# Fitting a nanobody to an RNase III domain-containing protein

The site on this RNase III domain-containing protein posed a mixed chemical problem. Its helices placed aromatic and small nonpolar side chains beside charged ones, with a short loop at the edge. A binder had to cover the nonpolar surface without stranding the neighboring polar groups away from water or bonding partners.

Target sequence: MKVDEVALTKEREEAWIGDAVLALYVREWILARGEGLDGEAFIRFTSNDFLRLHGNPTSVEAEIGRVYQDNDLQAGFDWIETNLLPRFLNREKQLAARDKAGRKKKR

Starting nanobody sequence: QLQLVESGGGLVQAGGSLRLSCTASGFGRNVGWFRQGPGKEREFVASITVYFGFTYYADSVKGRFTISRDNAKNTLYLQMNSLKSEDTAVYYCATARYYSSLYYNPSVYDYWGKGTRVTVSS

Folding the sequences together gives this model.
């Protein structure tokens, strides 16, 4: 068995756990902001396109998984809030601005 | 079980300020203030989510009231400025175990304090 295969398996398993932690964080965050269910915001926040702003998506999720398993759920949430939430909010602001500009159909 | 104790109520002149406190052994996911004036139904004033810190206000208090928490002391505050006679009520601290978009609805709150009276004289 090659060393690269072992390392990839471990990372994928860590990302498996991290994916669940991220999904839970985002679902709770969506409800907490008081605007009801928002499946599209959930998809955007958990998407590979968004995660790529921080790093390789599998590696990002694996780090979340490691933080959770080394500590607790609160630590996993704190990592997401510190490292991902500000980027998501900034991207949402940028998308809203682009949609507003794009409605003129000349851009 | 979970106990919520309000304090800081009293008599104050219109235009004045008052700060309410609520201490608890612990809070659920959402915590807030409701009030009940004479002959009126209990109405939403403000709420805050515990972990995320989102705040919400009834339209009648926006810009005048501020909700905040001190995590270290398990204490909820309501800073009330520019008080009006219409603010006269018994103010209740309440907490909900779960997040909900119905944060303004008393029926989603599981635990309630006994209230503190606020009287605003003209």
């Amino acid at each position: 068995m090659k060393v690269d295969e072992v390392a990839l398996t471990k990372e994928r398993e860590e990302a498996w756990i991290g994916d669940a932690v991220l999904a839970l964080y985002v679902r709770e965050w969506i409800l907490a902001r008081g605007e009801g269910l928002d499946g599209e915001a959930f998809i955007r926040f958990t998407s590979n396109d968004f995660l790529r702003l921080h790093g390789n998506p599998t590696s990002v999720e694996a780090e979340i998984g490691r933080v959770y398993q080394d500590n607790d759920l609160q630590a996993g949430f704190d990592w997401i809030e510190t490292n991902l939430l500000p980027r998501f909010l900034n991207r949402e602001k940028q998308l809203a601005a682009r949609d507003k500009a794009g409605r003129k159909k000349k851009r | 079980q979970l106990q919520l104790v309000e304090s800081g109520g009293g008599l104050v002149q219109a235009g004045g300020s008052l700060r309410l406190s609520c201490t608890a052994s612990g809070f659920g996911r959402n915590v807030g203030w409701f009030r009940q004036g004479p002959g009126k139904e209990r109405e939403f004033v403000a709420s805050i989510t515990v972990y995320f810190g989102f705040t919400y206000y009834a339209d009648s208090v926006k810009g005048r009231f501020t909700i905040s928490r001190d995590n270290a002391k398990n204490t909820l505050y309501l800073q009330m400025n520019s008080l009006k006679s219409e603010d006269t009520a018994v103010y209740y601290c309440a907490t909900a175990r779960y997040y909900s978009s119905l944060y303004y609805n008393p029926s989603v709150y599981d635990y309630w304090g006994k209230g503190t009276r606020v009287t605003v004289s003209s």

All structures and binding effects here were computed, not measured. Numbering runs sequentially along each chain rather than following an antibody scheme.

## Candidate 1: F52M and Y56H

In the starting nanobody, F52 lay against target Y25, E28, W29 and A32, while Y56 touched target R33 and hydrogen-bonded to the backbone of A32, R33 and G34. With F52M and Y56H together, predicted binding was far weaker. No reliable bound arrangement emerged, and the two effects could not yet be separated.

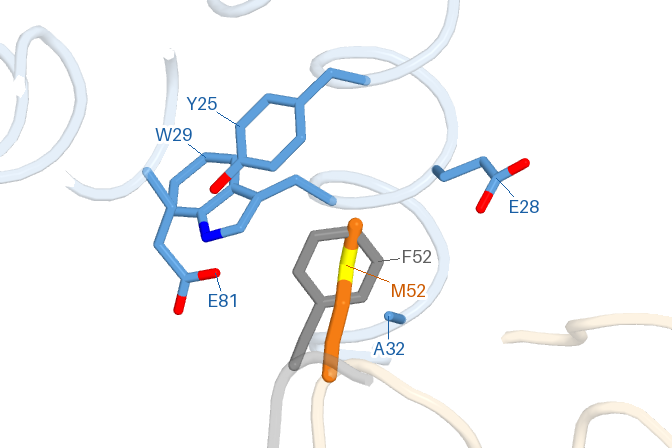
F52M is shown with the old side chain in gray, the new one in orange, and target residues including Y25, E28, W29 and A32 in blue. These views use one predicted model apiece and draw its polar contacts as dashes; the text goes by what most predictions agree on, which may be fewer bonds.

## Candidate 2: F52V

F52V alone put a small, branched side chain where the ring had met target Y25, E28, W29 and A32. Predicted binding became much weaker. The nanobody had no convincing placement, plausibly because valine could not span that patch.

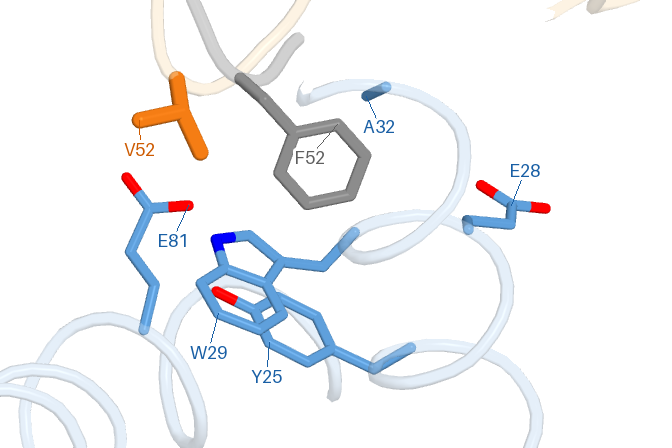
F52V is overlaid on the earlier pose beside target Y25, E28, W29 and A32.

## Candidate 3: F52M and F54V

F52M and F54V removed two binder rings that shared target W29 and A32, with F54 also reaching R33. The pair gave weaker predicted binding. The pose was uncertain, and lost aromatic packing was a likely cause, though it did not explain why the drop was milder than in candidate 1.

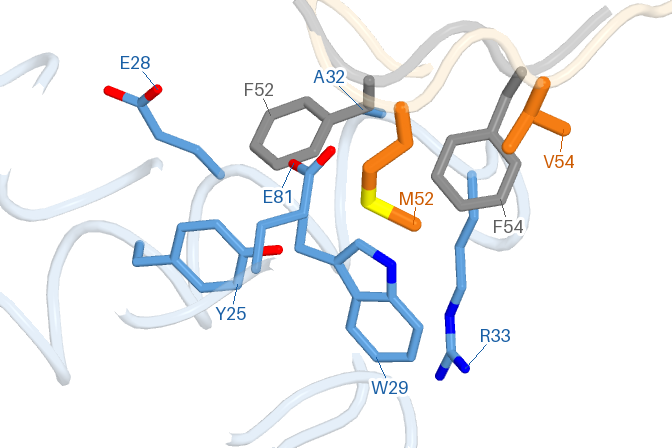
F52M and F54V are overlaid on the earlier pose near target Y25, W29, A32 and R33.

## Candidate 4: Y56H

Y56H alone replaced the tyrosine bonded to the target backbone from A32 to G34. Predicted binding was stronger, and the edit was carried forward. H56 kept only a hydrogen bond to the R33 backbone, so the contacts did not explain the gain, although a smaller ring may have fitted more easily. This result pointed to F52M as the damaging edit in candidate 1.

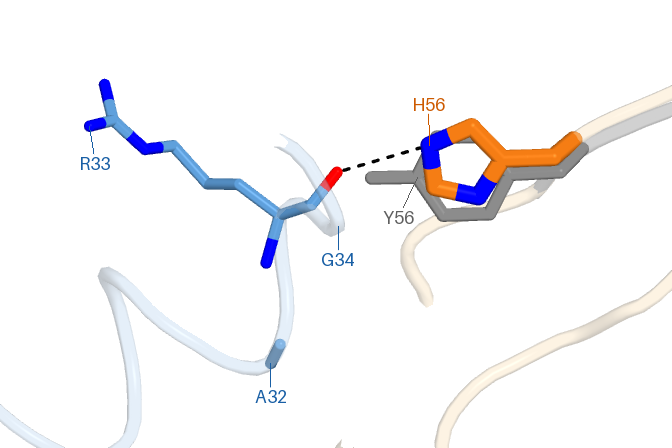
Y56H appears beside target A32, R33 and G34.

## Candidate 5: F52M and S100Y

F52M replaced the ring against target Y25 and W29, while S100Y enlarged a serine that grazed target L31 and G34. Compared with the best design so far, predicted binding was far weaker. No dependable pose formed. F52M could account for that alone, leaving the effect of S100Y unknown.

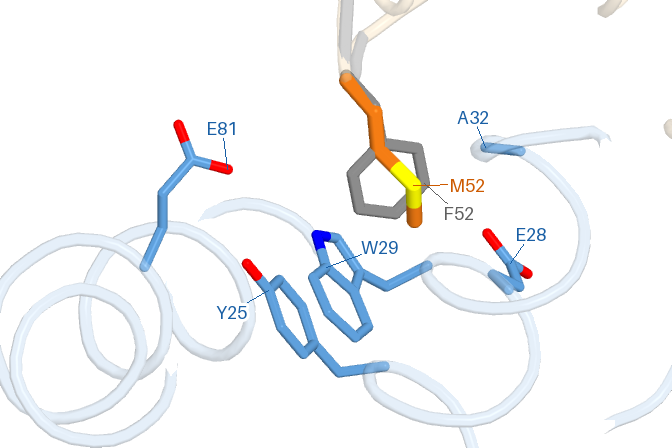
F52M is superimposed on the earlier pose among target Y25, E28, W29 and A32.

## Candidate 6: F52D and S101Q

F52D put an acid in place of the same ring, and S101Q lengthened a serine that brushed target G34, E35 and G36. Much weaker predicted binding followed, with no settled placement. Aspartate probably sacrificed packing and repelled target E28, but its effect was not isolated.

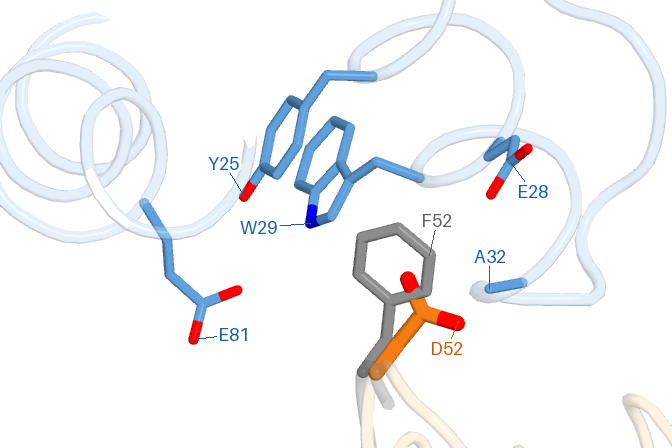
F52D is overlaid on the earlier pose near target Y25, E28, W29 and E81.

## Candidate 7: F54Y and H56Y

F54Y added a hydroxyl to the ring contacting target W29, A32 and R33, while H56Y reverted the histidine bonded to the R33 backbone. Predicted binding was far weaker, and the complex could not be modelled reliably. The reversion alone would merely have restored the starting design, so the hydroxyl probably added a penalty, perhaps by being buried without a partner.

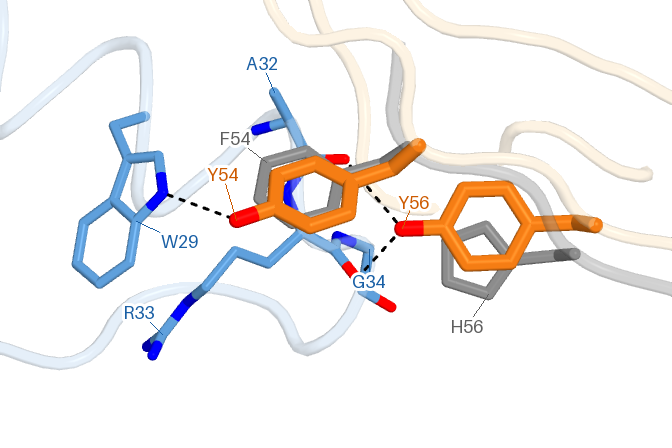
F54Y and H56Y appear with target W29, A32, R33 and G34.

## Candidate 8: N30R and H56Y

N30R changed a residue with no consistent target contact, and H56Y again replaced the histidine at the target R33 backbone. Predicted binding was essentially unchanged, and neither edit was kept. R30 hydrogen-bonded to the target A32 backbone, while Y56 touched R33 and bonded to its backbone. The arginine's new bond may have offset the reversion.

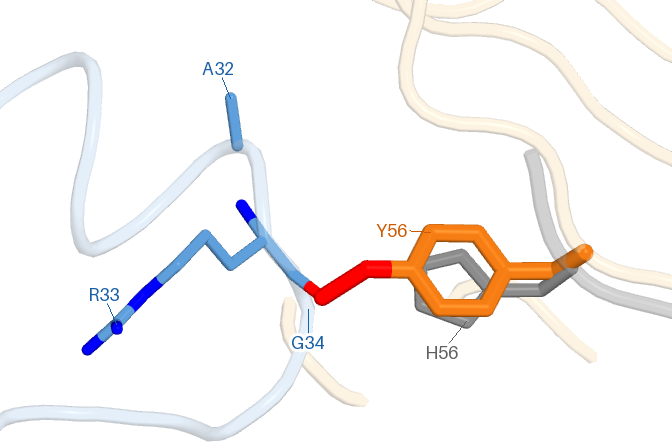
H56Y is drawn alongside target A32, R33 and G34.

## Candidate 9: T49N

T49N exchanged a threonine resting on target A32 for asparagine. This made predicted binding stronger, and N49 joined H56 in the best design so far. Asparagine rested on A32 too, so the contacts offered no clear explanation. Its small, flat amide may have suited the space better.

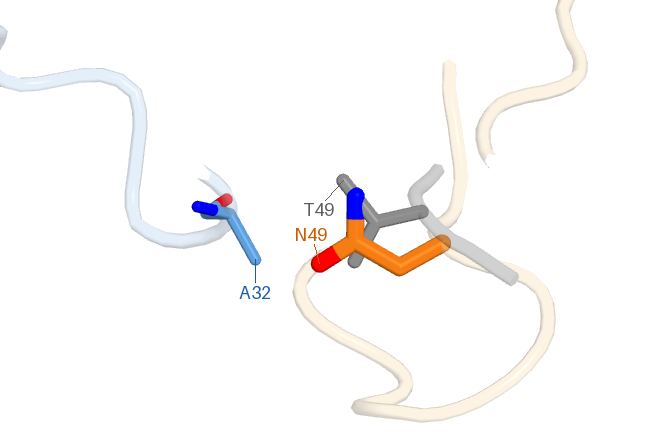
T49N is shown next to target A32.

## Candidate 10: N49Y

N49Y introduced a large ring where asparagine had met target A32. Predicted binding turned far weaker. No credible pose remained, suggesting that tyrosine crowded a spot already shared with binder F52, F54 and Y99.

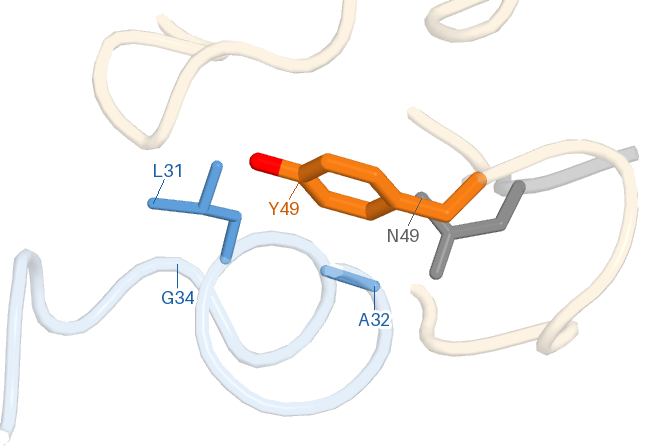
N49Y appears near target L31, A32 and G34.

## Candidate 11: V31M and N49V

V31M lengthened a residue without lasting target contact, and N49V made the side chain against target A32 nonpolar. The result was much weaker predicted binding. V49 still touched A32 and M31 gained no regular partner, so contacts did not account for the loss. Either edit might have disturbed the binder's local shape.

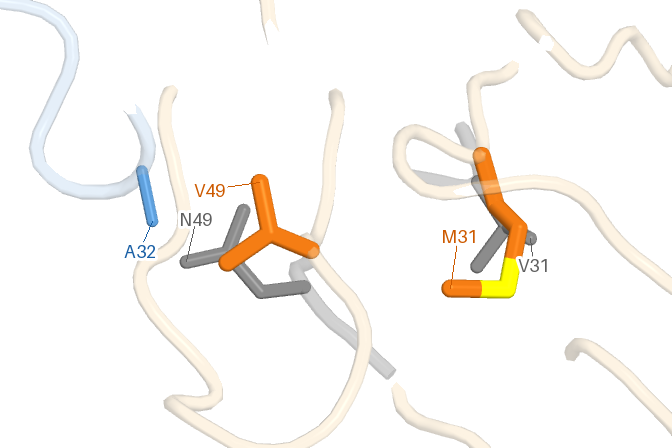
N49V and V31M are shown with target A32.

## Candidate 12: S101G

S101G removed a side chain that skimmed target G34, E35 and G36. Predicted binding stayed about the same, and serine was retained. Glycine still lightly touched G34 and G36, suggesting that the serine side chain contributed little.

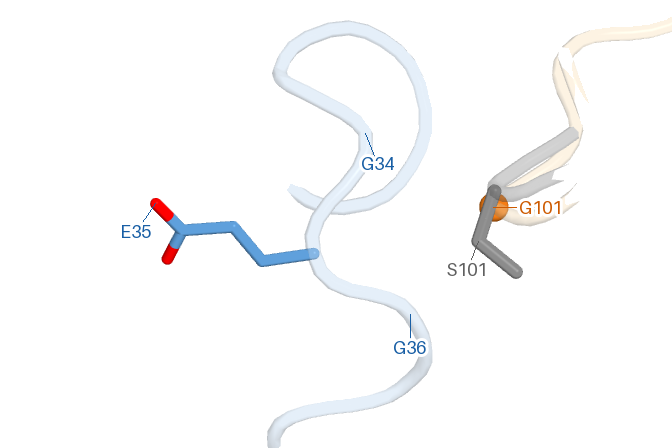
S101G is drawn beside target G34, E35 and G36.

## Candidate 13: R29K and Y51R

R29K altered a residue with no stable target partner. Y51R replaced a tyrosine that lay against target Q74 and F77 and hydrogen-bonded to D78 and the backbone of F77 and D78. Together they produced stronger predicted binding, and both were carried forward.

K29 formed a salt bridge with target E28. R51 formed salt bridges with target D78 and E81, hydrogen-bonded to Q74 and the F77 backbone, and still lay against F77. Pairing positive charges with these acids probably helped, although neither edit's share was isolated.

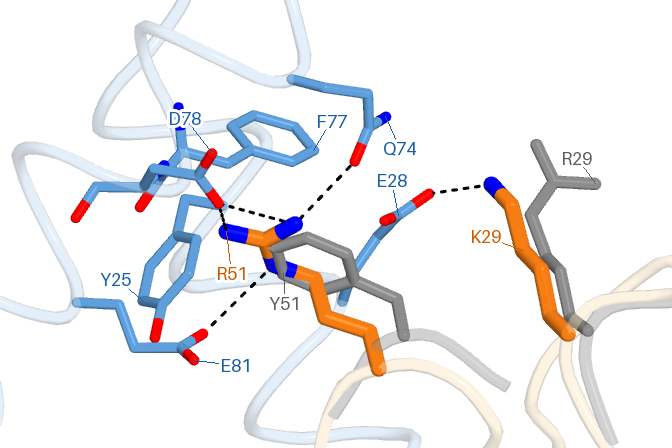
Y51R and R29K appear with target E28, Q74, F77, D78 and E81.

## Candidate 14: R51N

R51N substituted a short, neutral amide for the arginine spanning target Q74, F77, D78 and E81. Predicted binding was weaker. N51 only grazed Q74, apparently lacking the reach and charge to engage the acids.

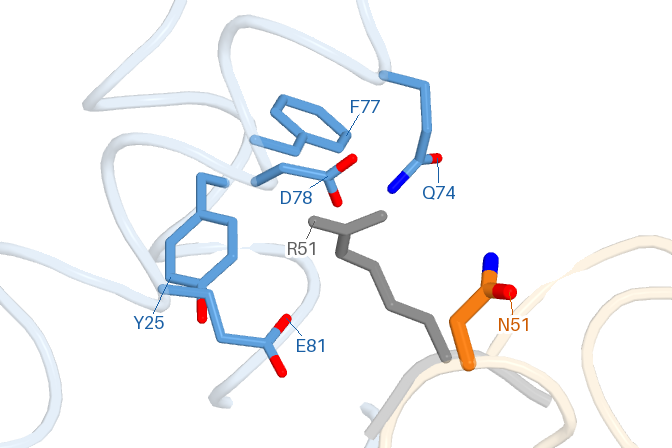
R51N is shown near target Q74, F77, D78 and E81.

## Candidate 15: R51G

R51G deleted the side chain that touched target F77 and bridged D78 and E81. This left predicted binding far weaker, without a trustworthy pose. Beyond losing those contacts, glycine may have loosened the binder loop carrying F52 and F54.

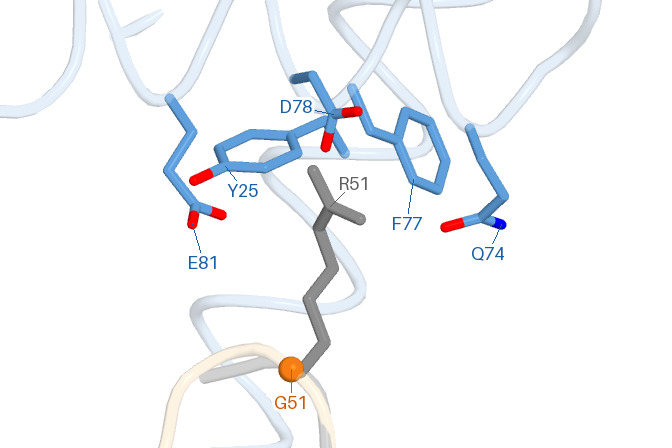
R51G is overlaid on the earlier pose beside target Q74, F77, D78 and E81.

## Candidate 16: R51K

R51K placed a different positive side chain where arginine engaged target Q74, F77, D78 and E81. Predicted binding became much weaker. Lysine kept the salt bridges but lost the F77 packing and the hydrogen bonds to Q74 and the F77 backbone. Arginine's flat, multi-donor group therefore seemed to matter beyond its charge, though the contacts did not explain why lysine fared worse than asparagine.

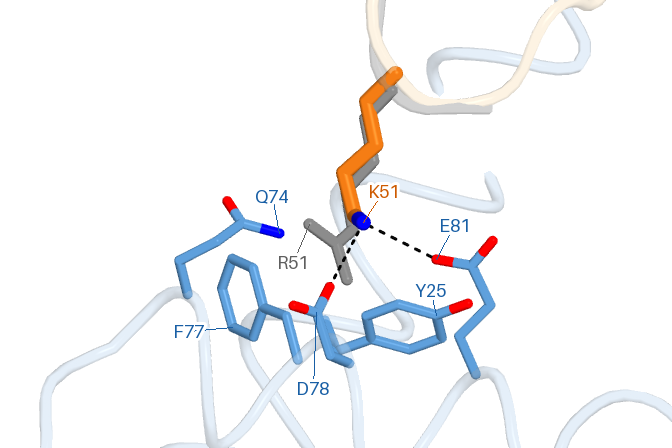
R51K is drawn among target Q74, F77, D78 and E81.

## Candidate 17: H56W

H56W enlarged the ring that hydrogen-bonded to the target R33 backbone. Weaker predicted binding resulted, and histidine stayed. Tryptophan leaned on A32 and R33 but lost the bond, suggesting that extra packing was a poor trade here.

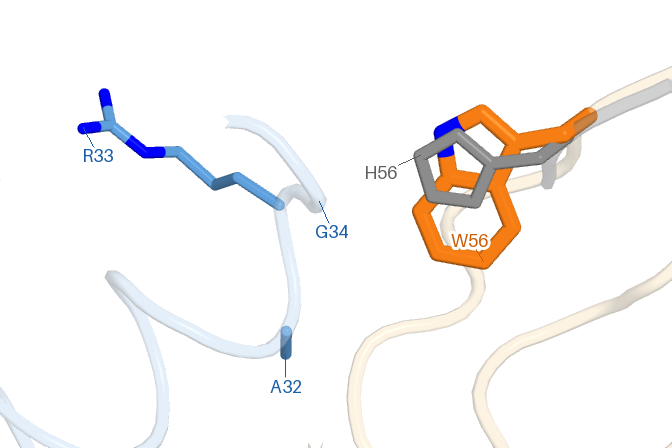
H56W appears beside target A32, R33 and G34.

## The final design and the target's preferences

The best design overall was candidate 13, carrying R29K, T49N, Y51R and Y56H. Its predicted binding was far stronger than that of the starting nanobody, with moderate confidence in the modelled interface.

Final nanobody sequence: QLQLVESGGGLVQAGGSLRLSCTASGFGKNVGWFRQGPGKEREFVASINVRFGFTHYADSVKGRFTISRDNAKNTLYLQMNSLKSEDTAVYYCATARYYSSLYYNPSVYDYWGKGTRVTVSS

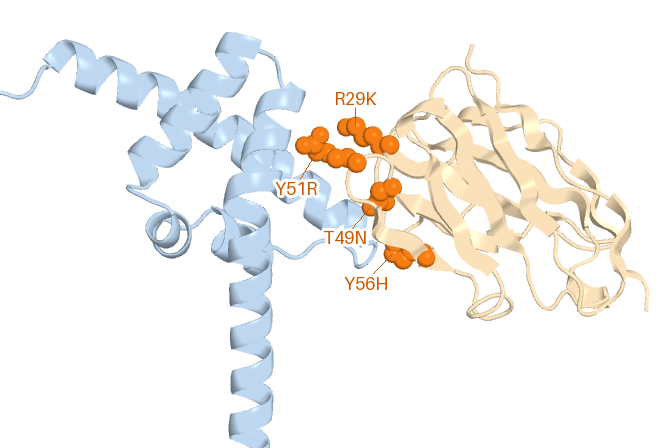
The final complex is shown with the target in pale blue, the binder in pale orange, and side chains changed from the start as orange spheres.

The predictions favored an aromatic center, with binder F52 covering target Y25, E28, W29 and A32, and F54 covering W29, A32 and R33. The evidence was firmer for F52, since F54 was never edited alone. Binder Y99 added contact with target E28, L31 and A32, and binder Y103 with G34, but neither was varied.

Around that center, the predictions favored arginine at binder position 51 to combine packing, hydrogen bonds and salt bridges, accompanied by lysine at 29 facing target E28. Compact polar residues did best at the other edited sites in the final design: asparagine at 49 against target A32, and histidine at 56 bonded to the R33 backbone.

The changes to avoid, by these predictions, were replacing either phenylalanine, placing tyrosine at 49 or tryptophan at 56, and shortening R51 or treating lysine as its equivalent.